# Editing a nanobody against a phasin domain protein

The surface this nanobody covers is mostly helical, with a hydrophobic patch at one end and a cluster of acidic side chains at the other. It belongs to a phasin domain-containing protein from the Sinorhizobium/Ensifer group.

Target sequence: MCEAWQRSLIEEDELVKKAATTIPRLLDHPGITLDQLSRLHLNIDECVERMDVLIETLAANGVDRSWVEMATTIRNSWETLAEDAAKKGLVVSAASDATVRDDTMRNVMGATSPLPKTPA

Starting nanobody: QVQLQESGGGLVQAGGSLRLSCAASGSIFSILQMGWYRQAPGKQRELVAAIYRRGTIFYANSVKGRFTISRDNAANTVYLQMNSLKPEDTAVYYCNVIARLGTGETREYWGQGTQVTVSS

Co-folded model of the target and the binder:
């Protein structure tokens, strides 16, 4: 039976692999707005931080190096995605004719919320 | 609980400058993102500028080169320096903060809004 942290790491690996195929498509979508990109970038940054915490925890518990290396690979994949999103932010236009669907944003980031919260 | 205190709006002639401030206070573990949105009458709210904990900055195309977002991390305060103001910048400006609370929760907060009016 896997330890809880082993199960978490396997789930993180599955998440980043899915994100690595879907986030680039989102970044290239002609309808992405600056607000959507801003929210996507926040979520990617949170994934980097979550992996940093996990790596620190694994190192503190003296787990086999292969698990720490797996976590580091996952973290670096999120960092690359964060850099890609930041780079896209330099060129996103203010056009608002088409937007990425909320279900697509939620599905990629694992969030359950349909939209970012905004004042009425 | 987190409170936002906005200041710095008002009436200014075209070509003028204003500086908006927004201070976050309360039970905050870390601030993940601070930013400014604006809403003109009859228009959708739009992201003007955002700054992230890891240093990324986004600007709307309509404000690039004229507006500068910055923050003071010790004071949990975000600023928007608005130069070369145009009548089309007339809007209510809202501070937006996304923070991790001491409870571990991540929450989004909005200021009450401050009116910026640019006369020709």

Residues are numbered sequentially along each chain, not by an antibody scheme. All structures and binding effects here are computed estimates, not measurements. Each mutant is built from, and compared with, the best design so far, called the template. Edits are always in the binder.

## T56E

T56, in CDR2, hydrogen-bonds to target H41 and rests against H41 and A86. The predicted effect of T56E on affinity is strongly detrimental. The mutant has no reliable binding pose, perhaps because a longer, charged side chain fits poorly beside this histidine and alanine.

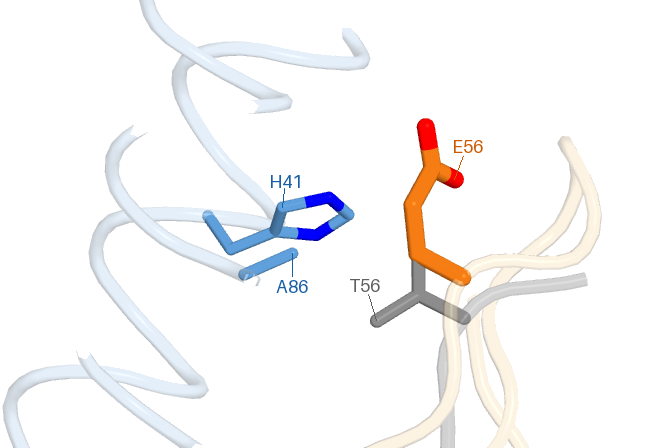
T56E beside target H41 and A86, with the old side chain gray, the new one orange and target residues blue, as in all close-ups. Here and below, any dashes link polar atoms that lie close in one sampled model; some don't hold up in repeat predictions, and the text doesn't count them.

## R100F

R100, in CDR3, forms salt bridges with target E46 and E49. With R100F, affinity will probably fall sharply. The complex can no longer be modelled with confidence. Phenylalanine offers these carboxylates neither charge nor hydrogen bonds, which is the likely cost.

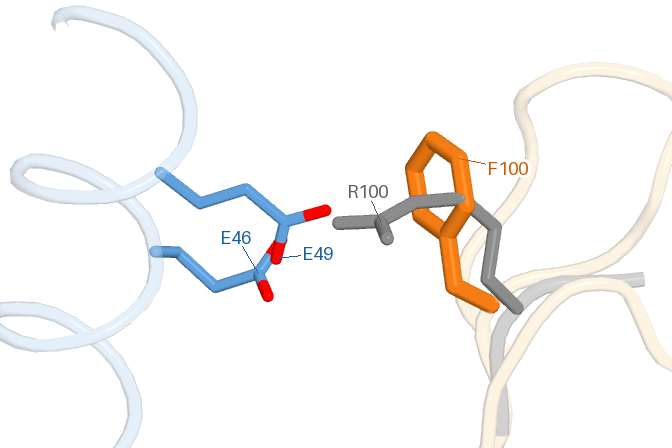
R100F laid onto the template's pose, with target E46 and E49.

## R53N

R53, in CDR2, makes a salt bridge with target E49. The expected consequence of R53N is preserved binding, and the template stays. Asparagine hydrogen-bonds to the same glutamate, so a neutral polar partner seems sufficient here.

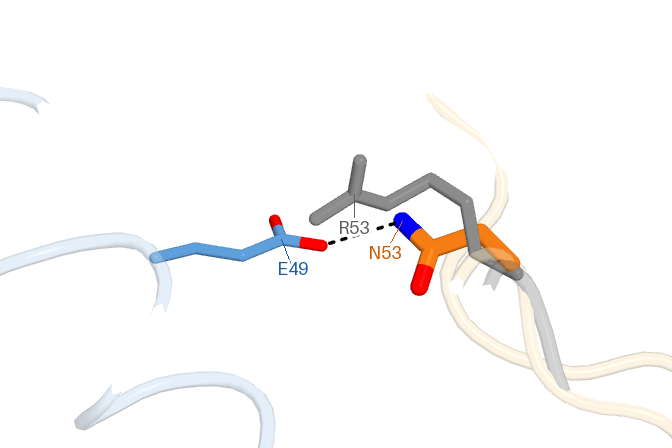
R53N beside target E49.

## E108P

E108, in CDR3, pairs with the positive charge of target R39. E108P is predicted to be very damaging to affinity, and it leaves the pose uncertain. Proline removes the charge and also constrains the backbone, and either could be responsible.

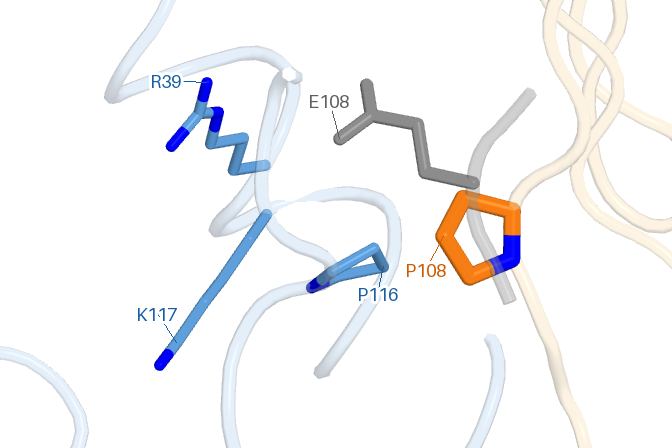
E108P with target R39, P116 and K117.

## R54H/R100W/E108I

Binder R54, in CDR2, lies against target D45 and forms salt bridges with D45 and E79, despite the like charge of target R75 nearby. R100 pairs with target E46 and E49, and E108 with R39. When all three are replaced, affinity will probably drop steeply. No dependable pose emerges. Losing so much charge pairing is a plausible cause, though the blame cannot be divided.

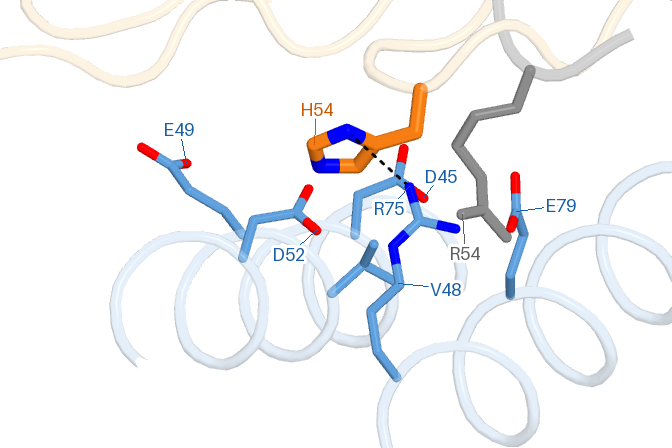
R54H with target D45, V48, E49, D52, R75 and E79.

## Y52F/R54P/E108Q

Y52, in CDR2, hydrogen-bonds to target S38, including its backbone, and touches S38, H41 and L42. R54 and E108 hold their salt bridges to target D45, E79 and R39. The modelled consequence of the three edits is greatly weakened binding, with no clear placement on the target. A hydroxyl and two charges disappear as a proline enters CDR2, so no single cause can be identified.

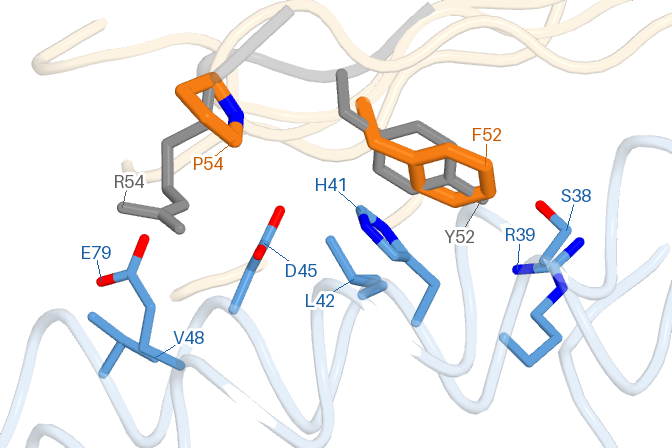
Y52F and R54P laid onto the template's pose, with target S38, R39, H41, L42, D45, V48 and E79.

## R54Y/T56Y/I98Y

Tyrosines replace R54, which pairs with target D45 and E79; T56, which meets H41 and A86; and CDR3's I98, which touches L42. The predicted effect on affinity is severely detrimental, and the pose is unresolved. The rings may crowd the interface, but the loss of R54's charge could matter as much.

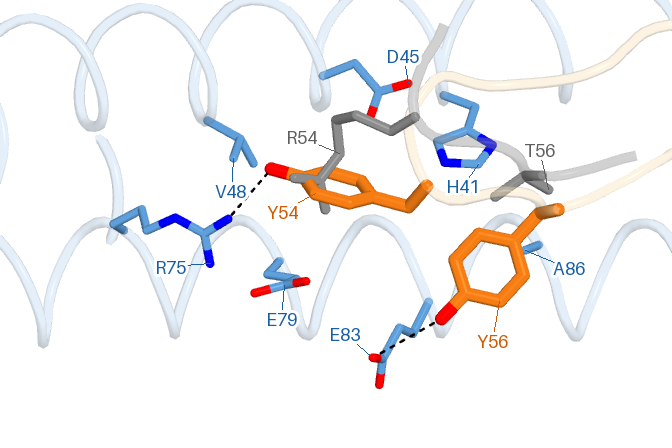
R54Y and T56Y with target H41, D45, V48, R75, E79, E83 and A86.

## Q33G

Q33, in CDR1, only grazes target L42. With Q33G, affinity will probably increase, and this mutant becomes the template.

Glycine makes no lasting contact with the target. Binder L32 also loses its contact with L42, and Y52 its contact with H41. These changes do not explain the gain, though removing the side chain may let the loops settle more comfortably.

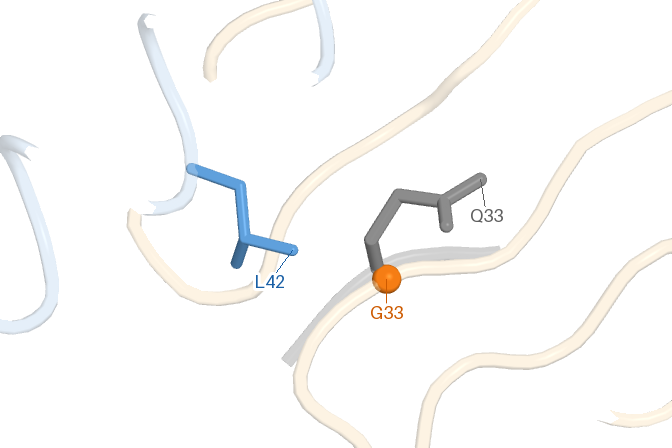
Q33G beside target L42.

## R53S/T56I/F58L

In this template, R53 pairs with target E46 and E49, and T56 touches and hydrogen-bonds to H41. F58, also in CDR2, spreads across target L34, L37, S38, H41, A86 and G89. The expected consequence of these edits is much weaker binding, with no trustworthy pose. A charge, a hydroxyl and an aromatic ring go together, and their costs cannot be separated.

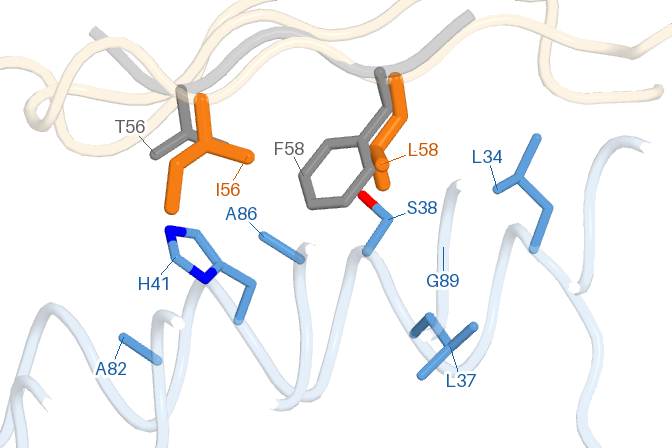
F58L and T56I with target L34, L37, S38, H41, A82, A86 and G89.

## Y52V

Y52 now hydrogen-bonds to target S38 and lies against S38 and L42. The predicted effect of Y52V on affinity is beneficial, so it joins Q33G in the template.

Valine touches only L42, and binder L32 regains its own contact with that leucine. Meanwhile, T56 loses its hydrogen bond to target H41, and F58 its contact with L37. The tyrosine's hydrogen bonds are apparently dispensable. Its bulk may have been a strain, but the contacts give no clear reason for the gain.

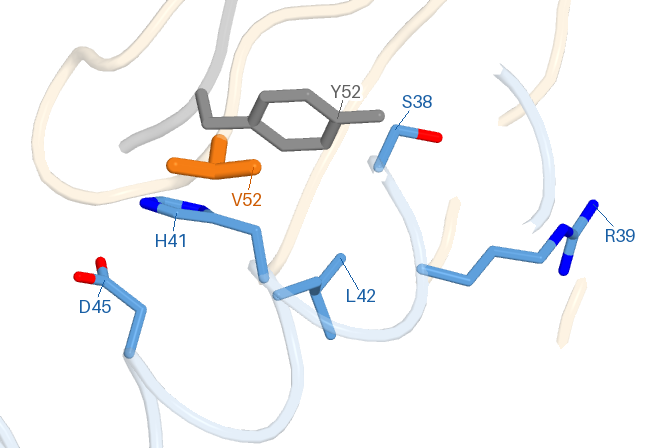
Y52V with target S38, R39, H41, L42 and D45.

## R54N

R54 lies along target D45 and V48 and forms salt bridges with D45 and E79. With R54N, affinity will probably decrease greatly.

Asparagine keeps only a contact with D45, and the pose shifts. Binder R53 trades its salt bridge with E46 for one with D45, while framework N61 and K64 lose hydrogen bonds to the backbone of target V92 and L90. Arginine's reach and charge seem to help position the whole nanobody.

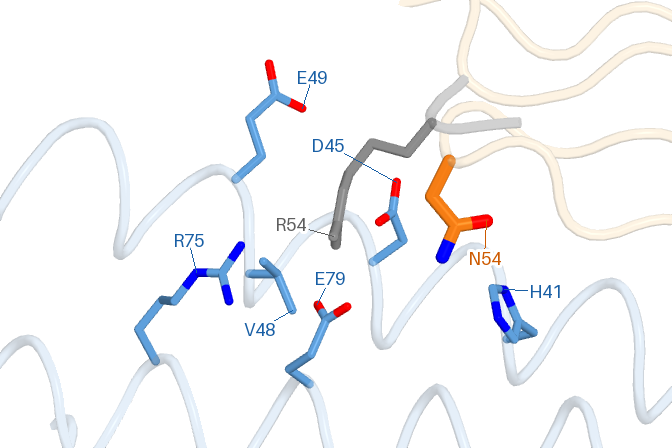
R54N with target H41, D45, V48, E49, R75 and E79.

## L32K

L32, in CDR1, rests against target L42 and E46. The computed consequence of L32K is essentially unchanged binding, so the template keeps leucine.

Lysine retains both contacts and adds a salt bridge to E49, but binder R53 loses its bridge to E46. The gain and loss may roughly cancel.

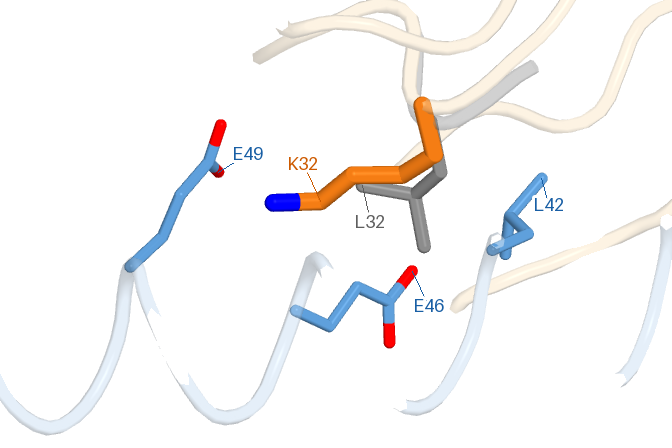
L32K with target L42, E46 and E49.

## R54S

Here serine replaces the arginine that touches target V48 and links D45 with E79. The predicted effect on affinity is strongly detrimental.

Serine hydrogen-bonds to D45 but does not reach E79. Binder V52 and T56 gain contacts with target H41, and F58 with L37, without making up the difference. As with asparagine, a short neutral side chain appears unable to replace the salt bridges.

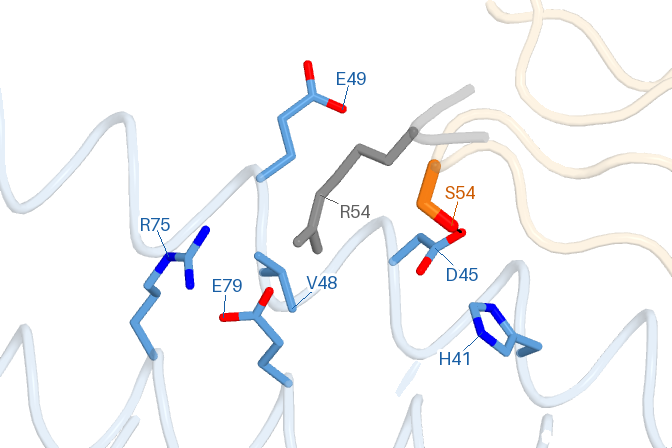
R54S with target H41, D45, V48, E49, R75 and E79.

## T56I

T56 touches target H41, without a hydrogen bond in this template. With T56I alone, affinity will probably fall a long way, and the binder has no well-defined pose. Since glutamate also fares badly, the site may simply lack room for anything larger than threonine. This edit could also account for the result of R53S/T56I/F58L, although that mutant used an earlier template.

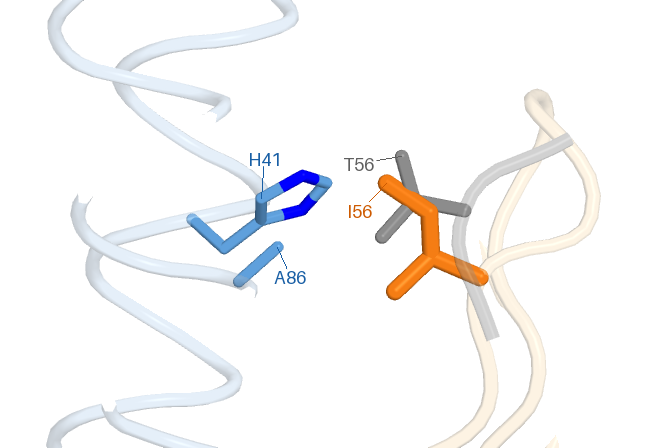
T56I beside target H41 and A86.

## L32R

Arginine replaces the leucine lying against target L42 and E46. The expected consequence is preserved binding, and the template is unchanged.

R32 keeps both contacts without forming a salt bridge, while binder R53 loses its bridge to E46 and settles against E49. Like lysine, arginine has a hydrocarbon stem that can presumably stand in for leucine.

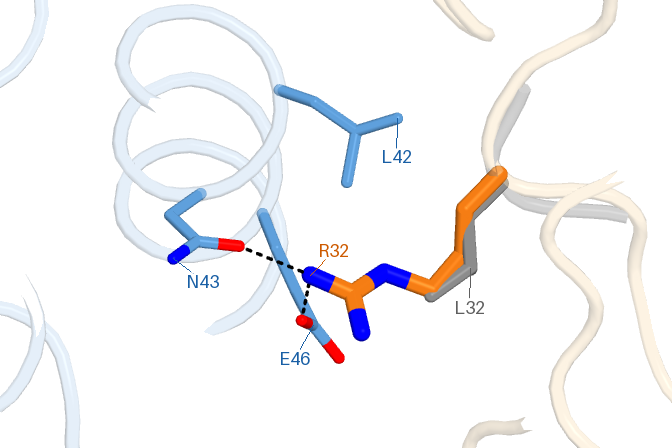
L32R with target L42, N43 and E46.

## F58M

F58 covers target L34, S38, H41, A86 and G89. The predicted effect of F58M on affinity is detrimental.

Methionine touches L37, S38 and H41 but gives up L34, A86 and G89. A flexible chain seems less able than a broad, flat ring to span this patch, even though both are hydrophobic.

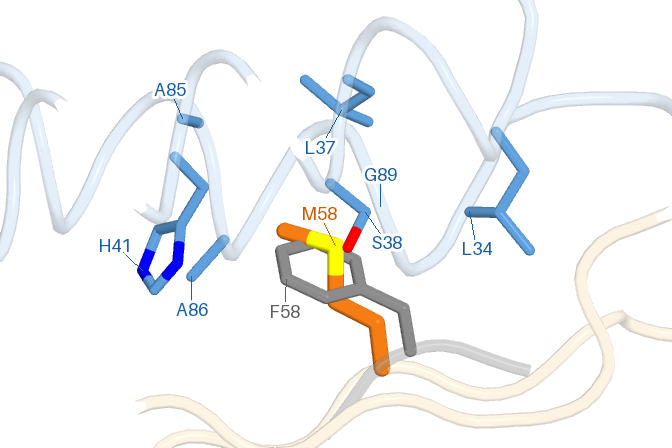
F58M with target L34, L37, S38, H41, A85, A86 and G89.

## L32K/V52H/T106I

L32 touches target L42 and E46, V52 touches L42, and T106, in CDR3, has no lasting target contact. With these edits together, affinity will probably increase, and all three enter the template.

The pose shifts. K32 forms salt bridges with target E46 and E49, and I106 lies against E46. H52 hydrogen-bonds to S38 and H41 while touching both and L42. Binder R53 moves from E46 to D45, and R54 loses its close packing with D45 and V48 but keeps its salt bridges.

Histidine may suit this partly polar spot by offering hydrogen bonds from a smaller ring than tyrosine's. L32K alone made little difference, so the gain probably needs at least one of the other edits, but neither is isolated.

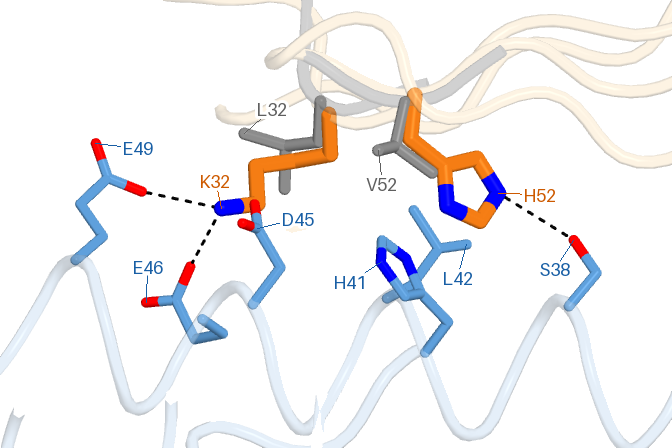
V52H and L32K with target S38, H41, L42, D45, E46 and E49.

## R54T/F58N/I106V

R54 pairs with target D45 and E79, F58 covers the patch from L34 and L37 across to A86 and G89, and I106 touches E46. The modelled consequence of these edits is greatly weakened binding.

T54 only brushes H41 and D45, N58 keeps just L34, and V106 hardly reaches E46. Binder H52 also loses its hydrogen bond to H41. The result agrees with the single edits at 54 and 58, but says little about valine at 106.

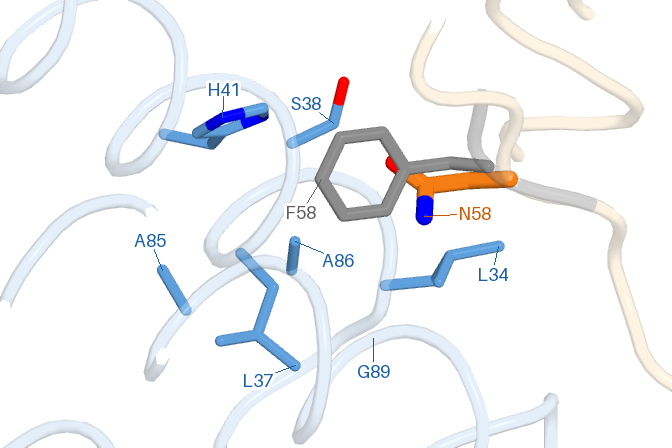
F58N with target L34, L37, S38, H41, A85, A86 and G89.

## The best design and what the target wants

The best design carries L32K/Q33G/Y52H/T106I. Its interface is modelled with confidence, and it is predicted to bind far better than the starting nanobody.

Final nanobody: QVQLQESGGGLVQAGGSLRLSCAASGSIFSIKGMGWYRQAPGKQRELVAAIHRRGTIFYANSVKGRFTISRDNAANTVYLQMNSLKPEDTAVYYCNVIARLGTGEIREYWGQGTQVTVSS

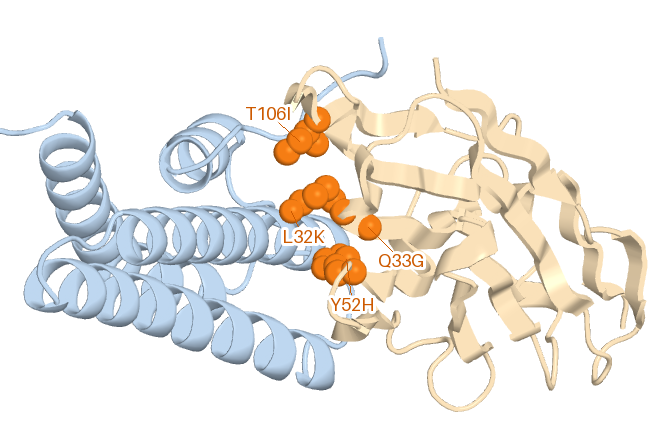
The whole final complex, with the target pale blue, the binder pale orange and side chains that differ from the start as orange spheres.

The predictions favor positive charge facing the target's acidic cluster, above all R54 reaching D45 and E79, and R100 beside E46. Positions 32 and 53 are more forgiving: leucine, lysine and arginine serve similarly at 32, and asparagine can stand in at 53. Opposite target R39, they favor keeping E108, although its only lone replacement is proline.

Toward the hydrophobic end, they favor the broad ring of F58 and the small T56 beside target H41 and A86. Framework Y37, L47, N61 and K64 add contacts around target D35, R39, L34, S93 and L90, but remain untested. Glycine is preferred to glutamine at 33, and valine to tyrosine at 52. The best design has histidine there, supported only in combination with K32 and I106.

The changes the predictions argue against are short neutral residues at 54, larger side chains at 56, loss of the ring at 58, phenylalanine at 100 and proline at 108.